Client: The target is Immediate-early protein 2 from Streptomyces, possibly just one domain of it: MCAGRLPRRGARPAGAASRAGGVPYDREVATFSIERTAPLPPAEAWRRLTTWQRHGHVVPLTRVTVLTPPPTGVGTRFVARTGLGPLAFDDPMEVTVWEPPGEDGAPGRCRLEKRGRLVRGWAEIEVCPGPGGRARVRWREELTVRPLPSALGGPLERSGRYVFGRAVNQLLRRP

The starting design, an 80-residue minibinder, is: MSEELREFIEELRRVAEVIRDSEEAQRAFEEFIREIERGRVSAEMVAAGTYVLVKIYAQSRDKERLRRAVEALLEEIRRR

Predicted structure:
């Protein structure tokens, strides 16, 4: 977790919606957070995490296509296609915040908005300096989906955390 | 079998409950679970499979599409 004044995890999310009386309510939300310390300078950790094509090599069943020319910045768009043969789904994303880590120790921040028709949400990547020239990395993700049976929210969050946690490890280990 | 893998199997069984009124879908899920129990599926692939299956159902609310996704997952596992 980055050094700073960011809110601490552990508080219950506000605004949980429920069905009551037949009134429409907000879409179900699934969230997960991944935190790592990497033996890399912040700029290098940032580069490894934000070279979007590399995600397709570390997230199972997934290919990534970048739709906009380099370099990455606000307005960059890419699509993660995850699937099982003809039953794939697209997760199109747009970069809406792009603040690379600064030489003065300023944290790197990147926000992705999910632009899919049925699955919305966001992802945030933060990279901060840590002790000994290491990088502290935080990957947070929130998915807003149509209401799911309540039994499926947990599996979605746990499987997502496992898959993306391993993917973050692999991105940070490989040049 | 690892504790992580047992947890994912339990989560897969909860996903299967969503489609329990489809005998064809239940057969596909049971076959997938059998492949895991036979040691033919890594925990990473189980987690990735679960993630994909839940997202496919979330997007379509279509039990037949979920069944076909389980069958496609089985084919992908068997290719490896």
């Amino acid at each position: 977790m980055c050094a700073g004044r960011l809110p601490r995890r552990g508080a219950r999310p506000a605004g949980a919606a429920s069905r009551a009386g037949g009134v429409p309510y907000d879409r179900e939300v699934a969230t997960f957070s991944i935190e790592r310390t990497a033996p890399l300078p912040p700029a290098e950790a940032w580069r490894r995490l934000t070279t979007w094509q590399r995600h397709g090599h570390v997230v199972p069943l997934t290919r990534v296509t970048v739709l906009t020319p380099p370099p990455t910045g606000v307005g960059t768009r890419f699509v993660a296609r995850t699937g099982l043969g003809p039953l794939a789904f697209d997760d199109p994303m747009e970069v809406t915040v792009w603040e690379p880590p600064g030489e003065d120790g300023a944290p790197g921040r990147c926000r992705l908005e999910k632009r899919g028709r049925l699955v919305r949400g966001w992802a945030e990547i933060e990279v901060c300096p840590g002790p000994g020239g290491r990088a502290r990395v935080r990957w947070r993700e929130e998915l807003t989906v149509r209401p799911l049976p309540s039994a499926l929210g947990g599996p979605l969050e746990r499987s997502g955390r496992y898959v993306f946690g391993r993917a973050v490890n692999q991105l940070l280990r490989r040049p | 079998m690892s504790e992580e893998l047992r947890e994912f199997i339990e989560e897969l069984r909860r996903v299967a409950e969503v489609i329990r009124d489809s005998e064809e879908a239940q057969r596909a899920f049971e076959e997938f679970i059998r492949e895991i129990e036979r040691g033919r599926v890594s925990a990473e692939m189980v987690a990735a499979g679960t993630y994909v299956l839940v997202k496919i159902y979330a997007q379509s609310r279509d039990k037949e599409r979920l069944r076909r996704a389980v069958e496609a997952l089985l084919e992908e596992i068997r290719r490896r």

Where does it sit?

Consultant: On a largely hydrophobic site formed by the target's helical stretch from Ala151 to Arg166 and neighbouring strands and loops. All structures and binding outcomes here are computed, without experimental support. Each trial makes a replacement in the best design so far, called the reference.

Client: Binder Tyr57, in helix 3, rests against target Pro149 and Leu152. How does p.Tyr57Trp change predicted affinity?

Consultant: Predicted affinity falls. Tryptophan touches the same residues, so the contacts don't explain the loss.

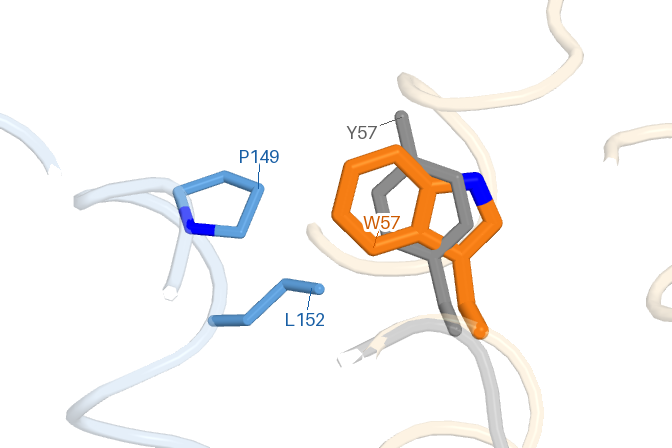
The replacement p.Tyr57Trp, with the old side chain gray, the new one orange, and target Pro149 and Leu152 blue. These views use one predicted model apiece and draw its polar contacts as dashes; the discussion ignores those that don't recur across predictions.

Client: Next along, binder Ala58 touches target Val145. True or false: p.Ala58Pro strengthens binding.

Consultant: False; predicted binding gets much weaker. The binder can no longer be placed reliably, probably because proline lacks the backbone hydrogen a helix uses and distorts helix 3.

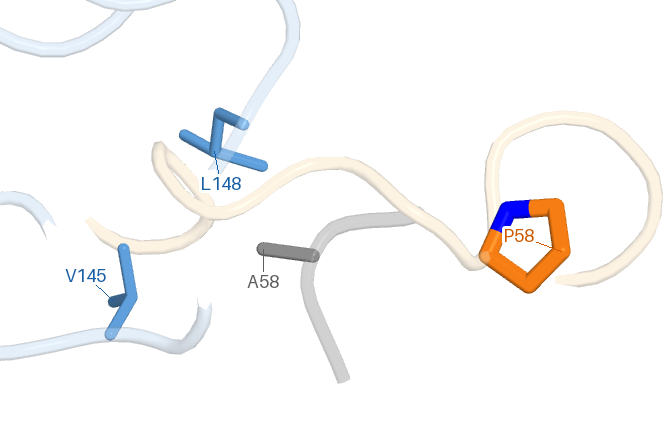
The p.Ala58Pro variant laid onto the earlier pose, with target Val145 and Leu148.

Client: Binder Glu44, early in helix 3, touches target Pro60 and forms a salt bridge with target Arg166. With p.Glu44Asn, would binding get stronger?

Consultant: Yes, it is predicted to get much stronger, and this becomes the reference. Asparagine gives up the salt bridge but keeps both neighbours and adds target Tyr162. Binder Ala43 and Ala47 gain contacts with target Tyr162 and Ser159, respectively. The shorter, neutral side chain may let the helices settle closer.

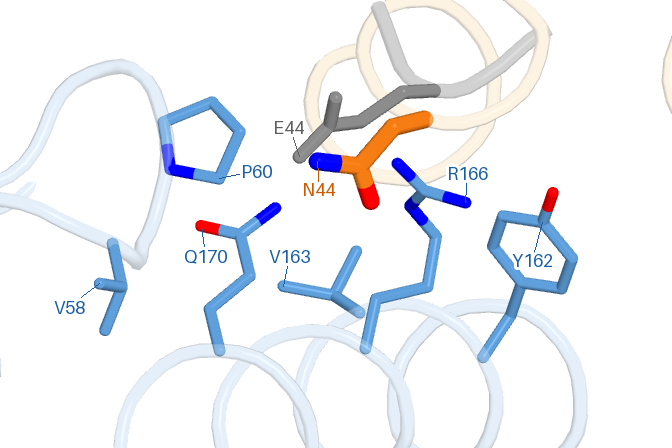
Close-up of p.Glu44Asn with target Pro60, Tyr162 and Arg166.

Client: Binder Ala47 now lies against target Ser159 and Tyr162. Describe the effect of p.Ala47Val.

Consultant: Predicted affinity falls sharply, and no dependable binding arrangement emerges. Branched valine may crowd the meeting point of the helices, and it is less suited to a helix than alanine.

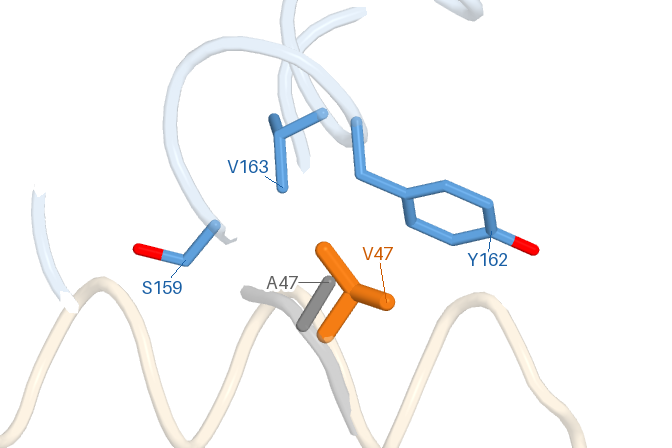
Close-up of p.Ala47Val with target Ser159, Tyr162 and Val163.

Client: In helix 1, binder Glu11 touches target Pro155 and pairs with the positive charge of target Arg158. True or false: p.Glu11Ser strengthens binding.

Consultant: False; modelled binding weakens greatly. Serine keeps Pro155 but loses Arg158, and binder Arg68 leaves target Leu87. This salt bridge seems valuable, although the one at binder position 44 is dispensable.

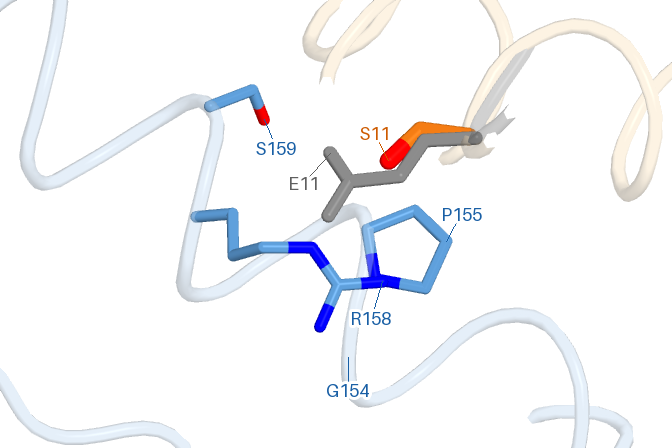
Close-up of p.Glu11Ser with target Pro155 and Arg158.

Client: Binder Lys55, in helix 3, lies against target Phe89 and makes a salt bridge to target Asp91. Would p.Lys55His tighten binding?

Consultant: Yes, predicted binding gets stronger, and the histidine joins the reference. It keeps Phe89 without the salt bridge. Binder Tyr51 now also meets Phe89, while binder Val52 reaches target Gly83 and binder Val15 reaches target Pro155. Better surrounding packing plausibly outweighs the lost charge pair.

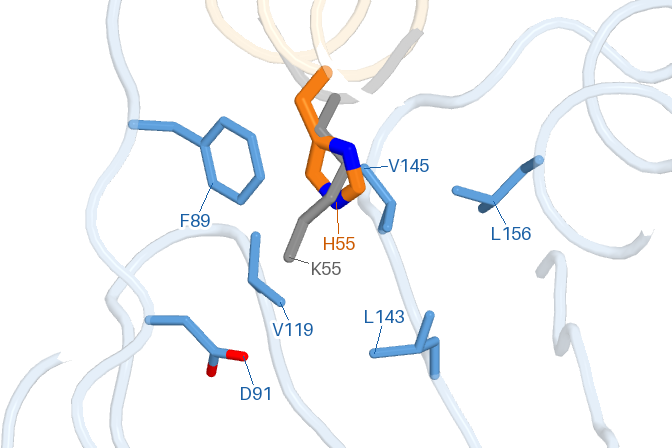
Close-up of p.Lys55His with target Phe89 and Asp91.

Client: Binder Arg14, in helix 1, only grazes target Ala151, Leu152 and Pro155. What does p.Arg14His do to affinity?

Consultant: Predicted affinity falls. Histidine brushes just Ala151 and Pro155, but such faint contacts offer little explanation.

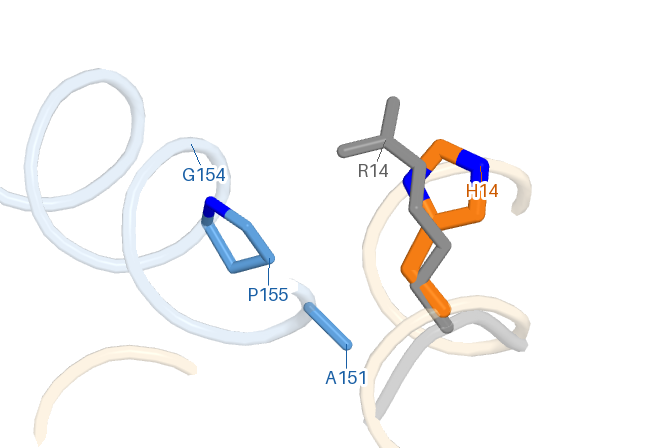
Close-up of p.Arg14His with target Ala151, Gly154 and Pro155.

Client: Back to binder Ala47, against target Ser159 and Tyr162. True or false: p.Ala47Pro improves binding.

Consultant: False; computed binding is far weaker. Proline keeps both contacts, but binder Glu4 and Ala43 lose target Tyr162, and binder Asn44 loses target Pro60. A distorted helix could account for those scattered losses.

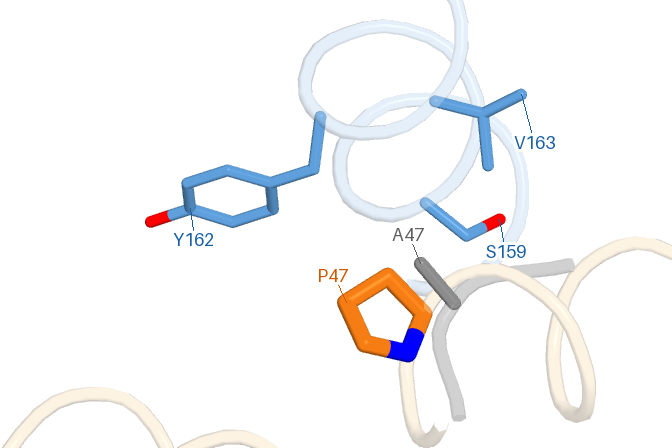
Close-up of p.Ala47Pro with target Ser159, Tyr162 and Val163.

Client: If p.Ala47Gly removed that same side chain, would binding get stronger?

Consultant: No, it is expected to weaken greatly. Glycine only skims target Ser159, Tyr162 and Val163. Binder Asn44 gains a hydrogen bond to target Arg166 but loses Tyr162, while binder Val18 and Tyr51 lose target Leu152 and Leu143, respectively. Alanine apparently both fills a small space and steadies the helix.

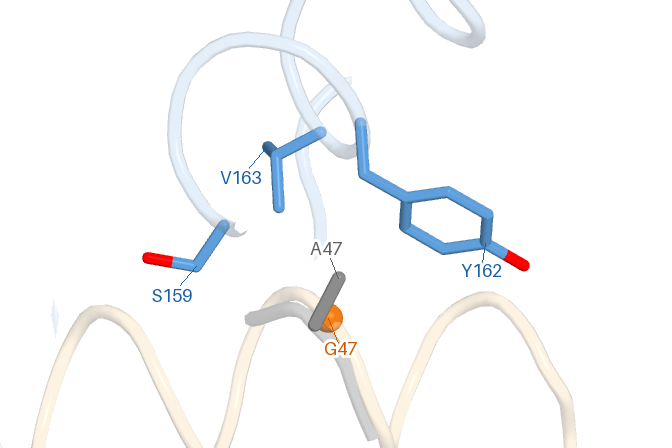
Close-up of p.Ala47Gly with target Ser159, Tyr162 and Val163.

Client: In helix 4, binder Arg65 hydrogen-bonds to the backbone of target Pro86. Describe the change with p.Arg65Phe.

Consultant: Predicted affinity drops. Phenylalanine merely brushes target Leu87, and target Pro149 trades contact with binder Arg61 for binder Val18. The ring cannot donate that hydrogen bond and probably buries too little surface to compensate.

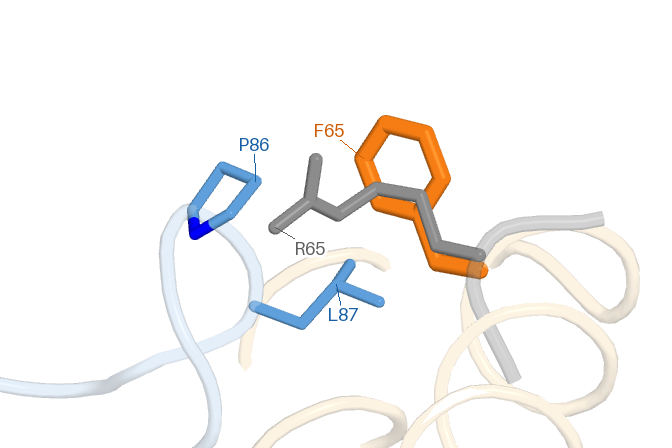
Close-up of p.Arg65Phe with target Pro86 and Leu87.

Client: In the current reference, binder Ala58 lightly touches target Val145, Pro147 and Leu148. True or false: p.Ala58Gly strengthens binding.

Consultant: False; predicted binding gets much weaker. Glycine grazes target Val145, Arg146 and Leu148, while binder Tyr51 loses target Leu143 and binder Arg61 loses target Pro149. Its flexibility may loosen the end of helix 3.

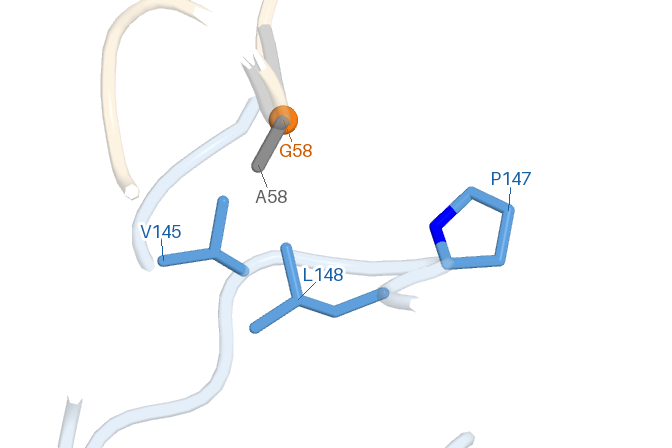
Close-up of p.Ala58Gly with target Val145, Pro147 and Leu148.

Client: At that helix's other end, binder Ala43 rests on target Tyr162. Would the binder hold more tightly with p.Ala43Pro?

Consultant: No, modelled binding weakens instead. Proline still meets Tyr162, so the contacts leave the cause unclear.

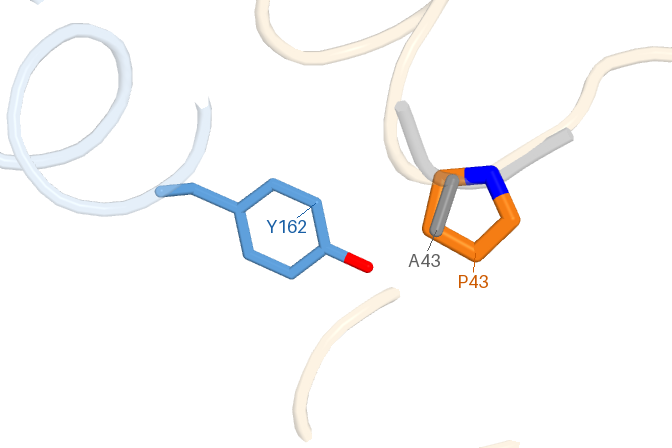
Close-up of p.Ala43Pro with target Tyr162.

Client: Binder Tyr57 currently leans on target Pro149. How does affinity respond to p.Tyr57Met?

Consultant: Predicted affinity falls steeply. Methionine meets target Leu152 instead. Binder Val18 loses Leu152 and binder Arg61 loses Pro149, although binder Arg65 gains target Leu87. Tyrosine's ring may fit this spot better than either a flexible chain or the larger tryptophan.

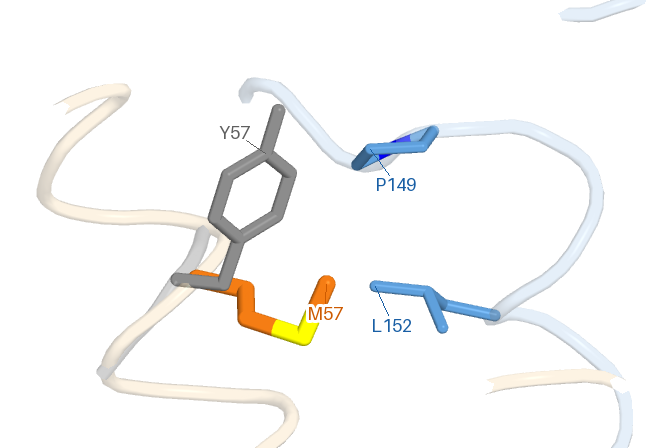
Close-up of p.Tyr57Met with target Pro149 and Leu152.

Client: Binder Thr50, midway along helix 3, contacts target Ser159. True or false: p.Thr50Ile strengthens binding.

Consultant: True, predicted binding improves, and the replacement is carried forward. Isoleucine keeps Ser159 and adds target Pro155, which binder Arg14 now also presses against, though binder Arg61 loses target Pro149. A larger nonpolar side chain probably covers the ring of Pro155 better.

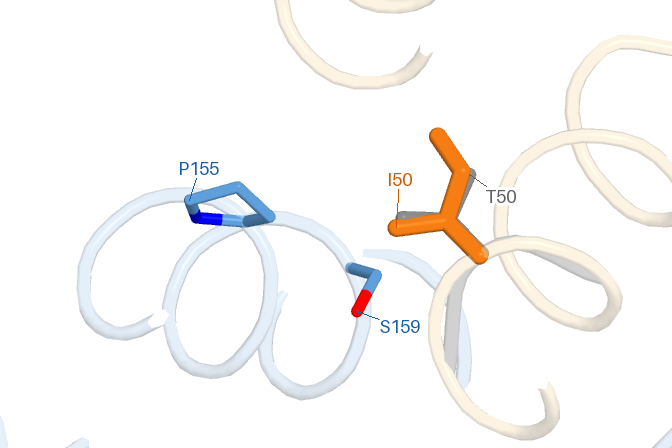
Close-up of p.Thr50Ile with target Pro155 and Ser159.

Client: Binder Phe8, in helix 1, sits against target Tyr162. With p.Phe8Ala, would binding get stronger?

Consultant: No, it is predicted to weaken greatly. Alanine makes no lasting target contact, binder Glu11 loses its packing against target Arg158, and binder Arg14 and Ile50 lose target Pro155. Gains elsewhere, including a hydrogen bond from binder Glu4 to Tyr162, don't compensate. The phenyl ring likely both covers Tyr162 and holds helix 1 in position.

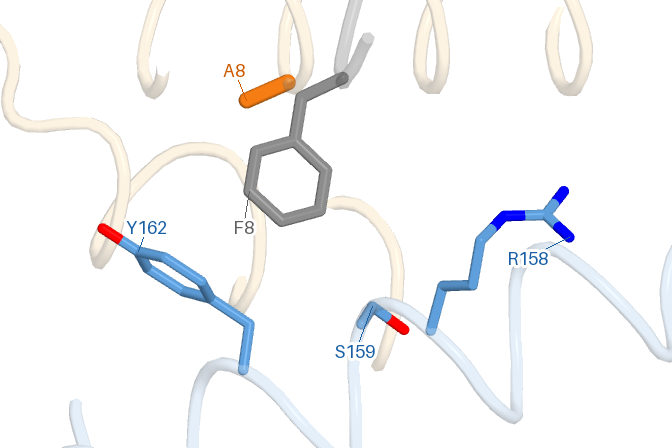
Close-up of p.Phe8Ala with target Arg158, Ser159 and Tyr162.

Client: Binder Ala58 now rests on target Leu148. Describe the change with p.Ala58Val.

Consultant: Predicted affinity holds about steady, so the reference keeps alanine. Valine meets target Val145 instead. New contacts include binder Val54 with target Leu152 and binder His55 with target Val119, while binder Tyr51 and Tyr57 lose target Leu143 and Pro149, respectively. The gains and losses may cancel.

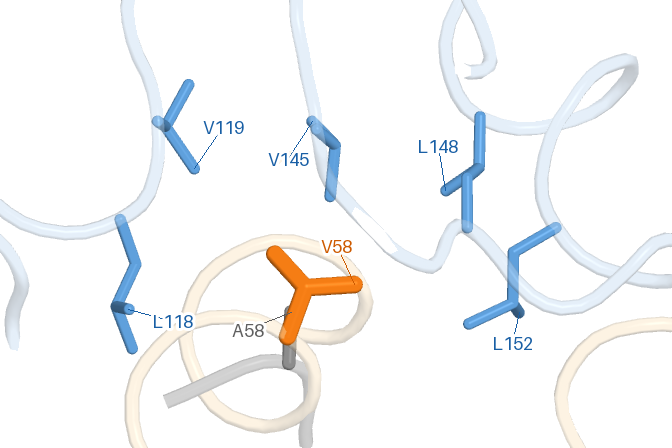
Close-up of p.Ala58Val with target Val119, Val145, Leu148 and Leu152.

Client: Which design is best overall?

Consultant: The one carrying p.Glu44Asn, p.Lys55His and p.Thr50Ile. It has a confidently modelled interface and far better predicted binding than the start. Its sequence is: MSEELREFIEELRRVAEVIRDSEEAQRAFEEFIREIERGRVSANMVAAGIYVLVHIYAQSRDKERLRRAVEALLEEIRRR

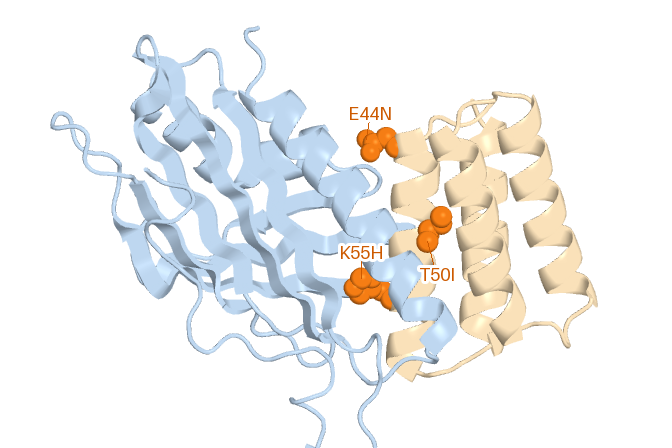
The final complex, with the target pale blue, the binder pale orange, and side chains that differ from the start as orange spheres.

Client: So what does this target want from a binder?

Consultant: The predictions favor a closely fitting helix 3, with neutral asparagine at binder position 44, small alanine at 47, hydrophobic isoleucine at 50, histidine at 55 and tyrosine at 57. Position 58 accepts alanine or valine. Binder Tyr51 spans the target's helix and strands, and helix 4 covers target Leu84, though no trial tests those contacts directly. In helix 1, they favor aromatic Phe8 against target Tyr162 and acidic Glu11 opposite target Arg158.

They disfavor proline at binder positions 43, 47 and 58, glycine at 47 and 58, valine at 47, and tryptophan or methionine at 57. Arginine does better than histidine at 14 or phenylalanine at 65. Salt bridges need individual judgment: the predictions favor keeping the one to target Arg158, while those to target Arg166 and Asp91 can give way to closer packing.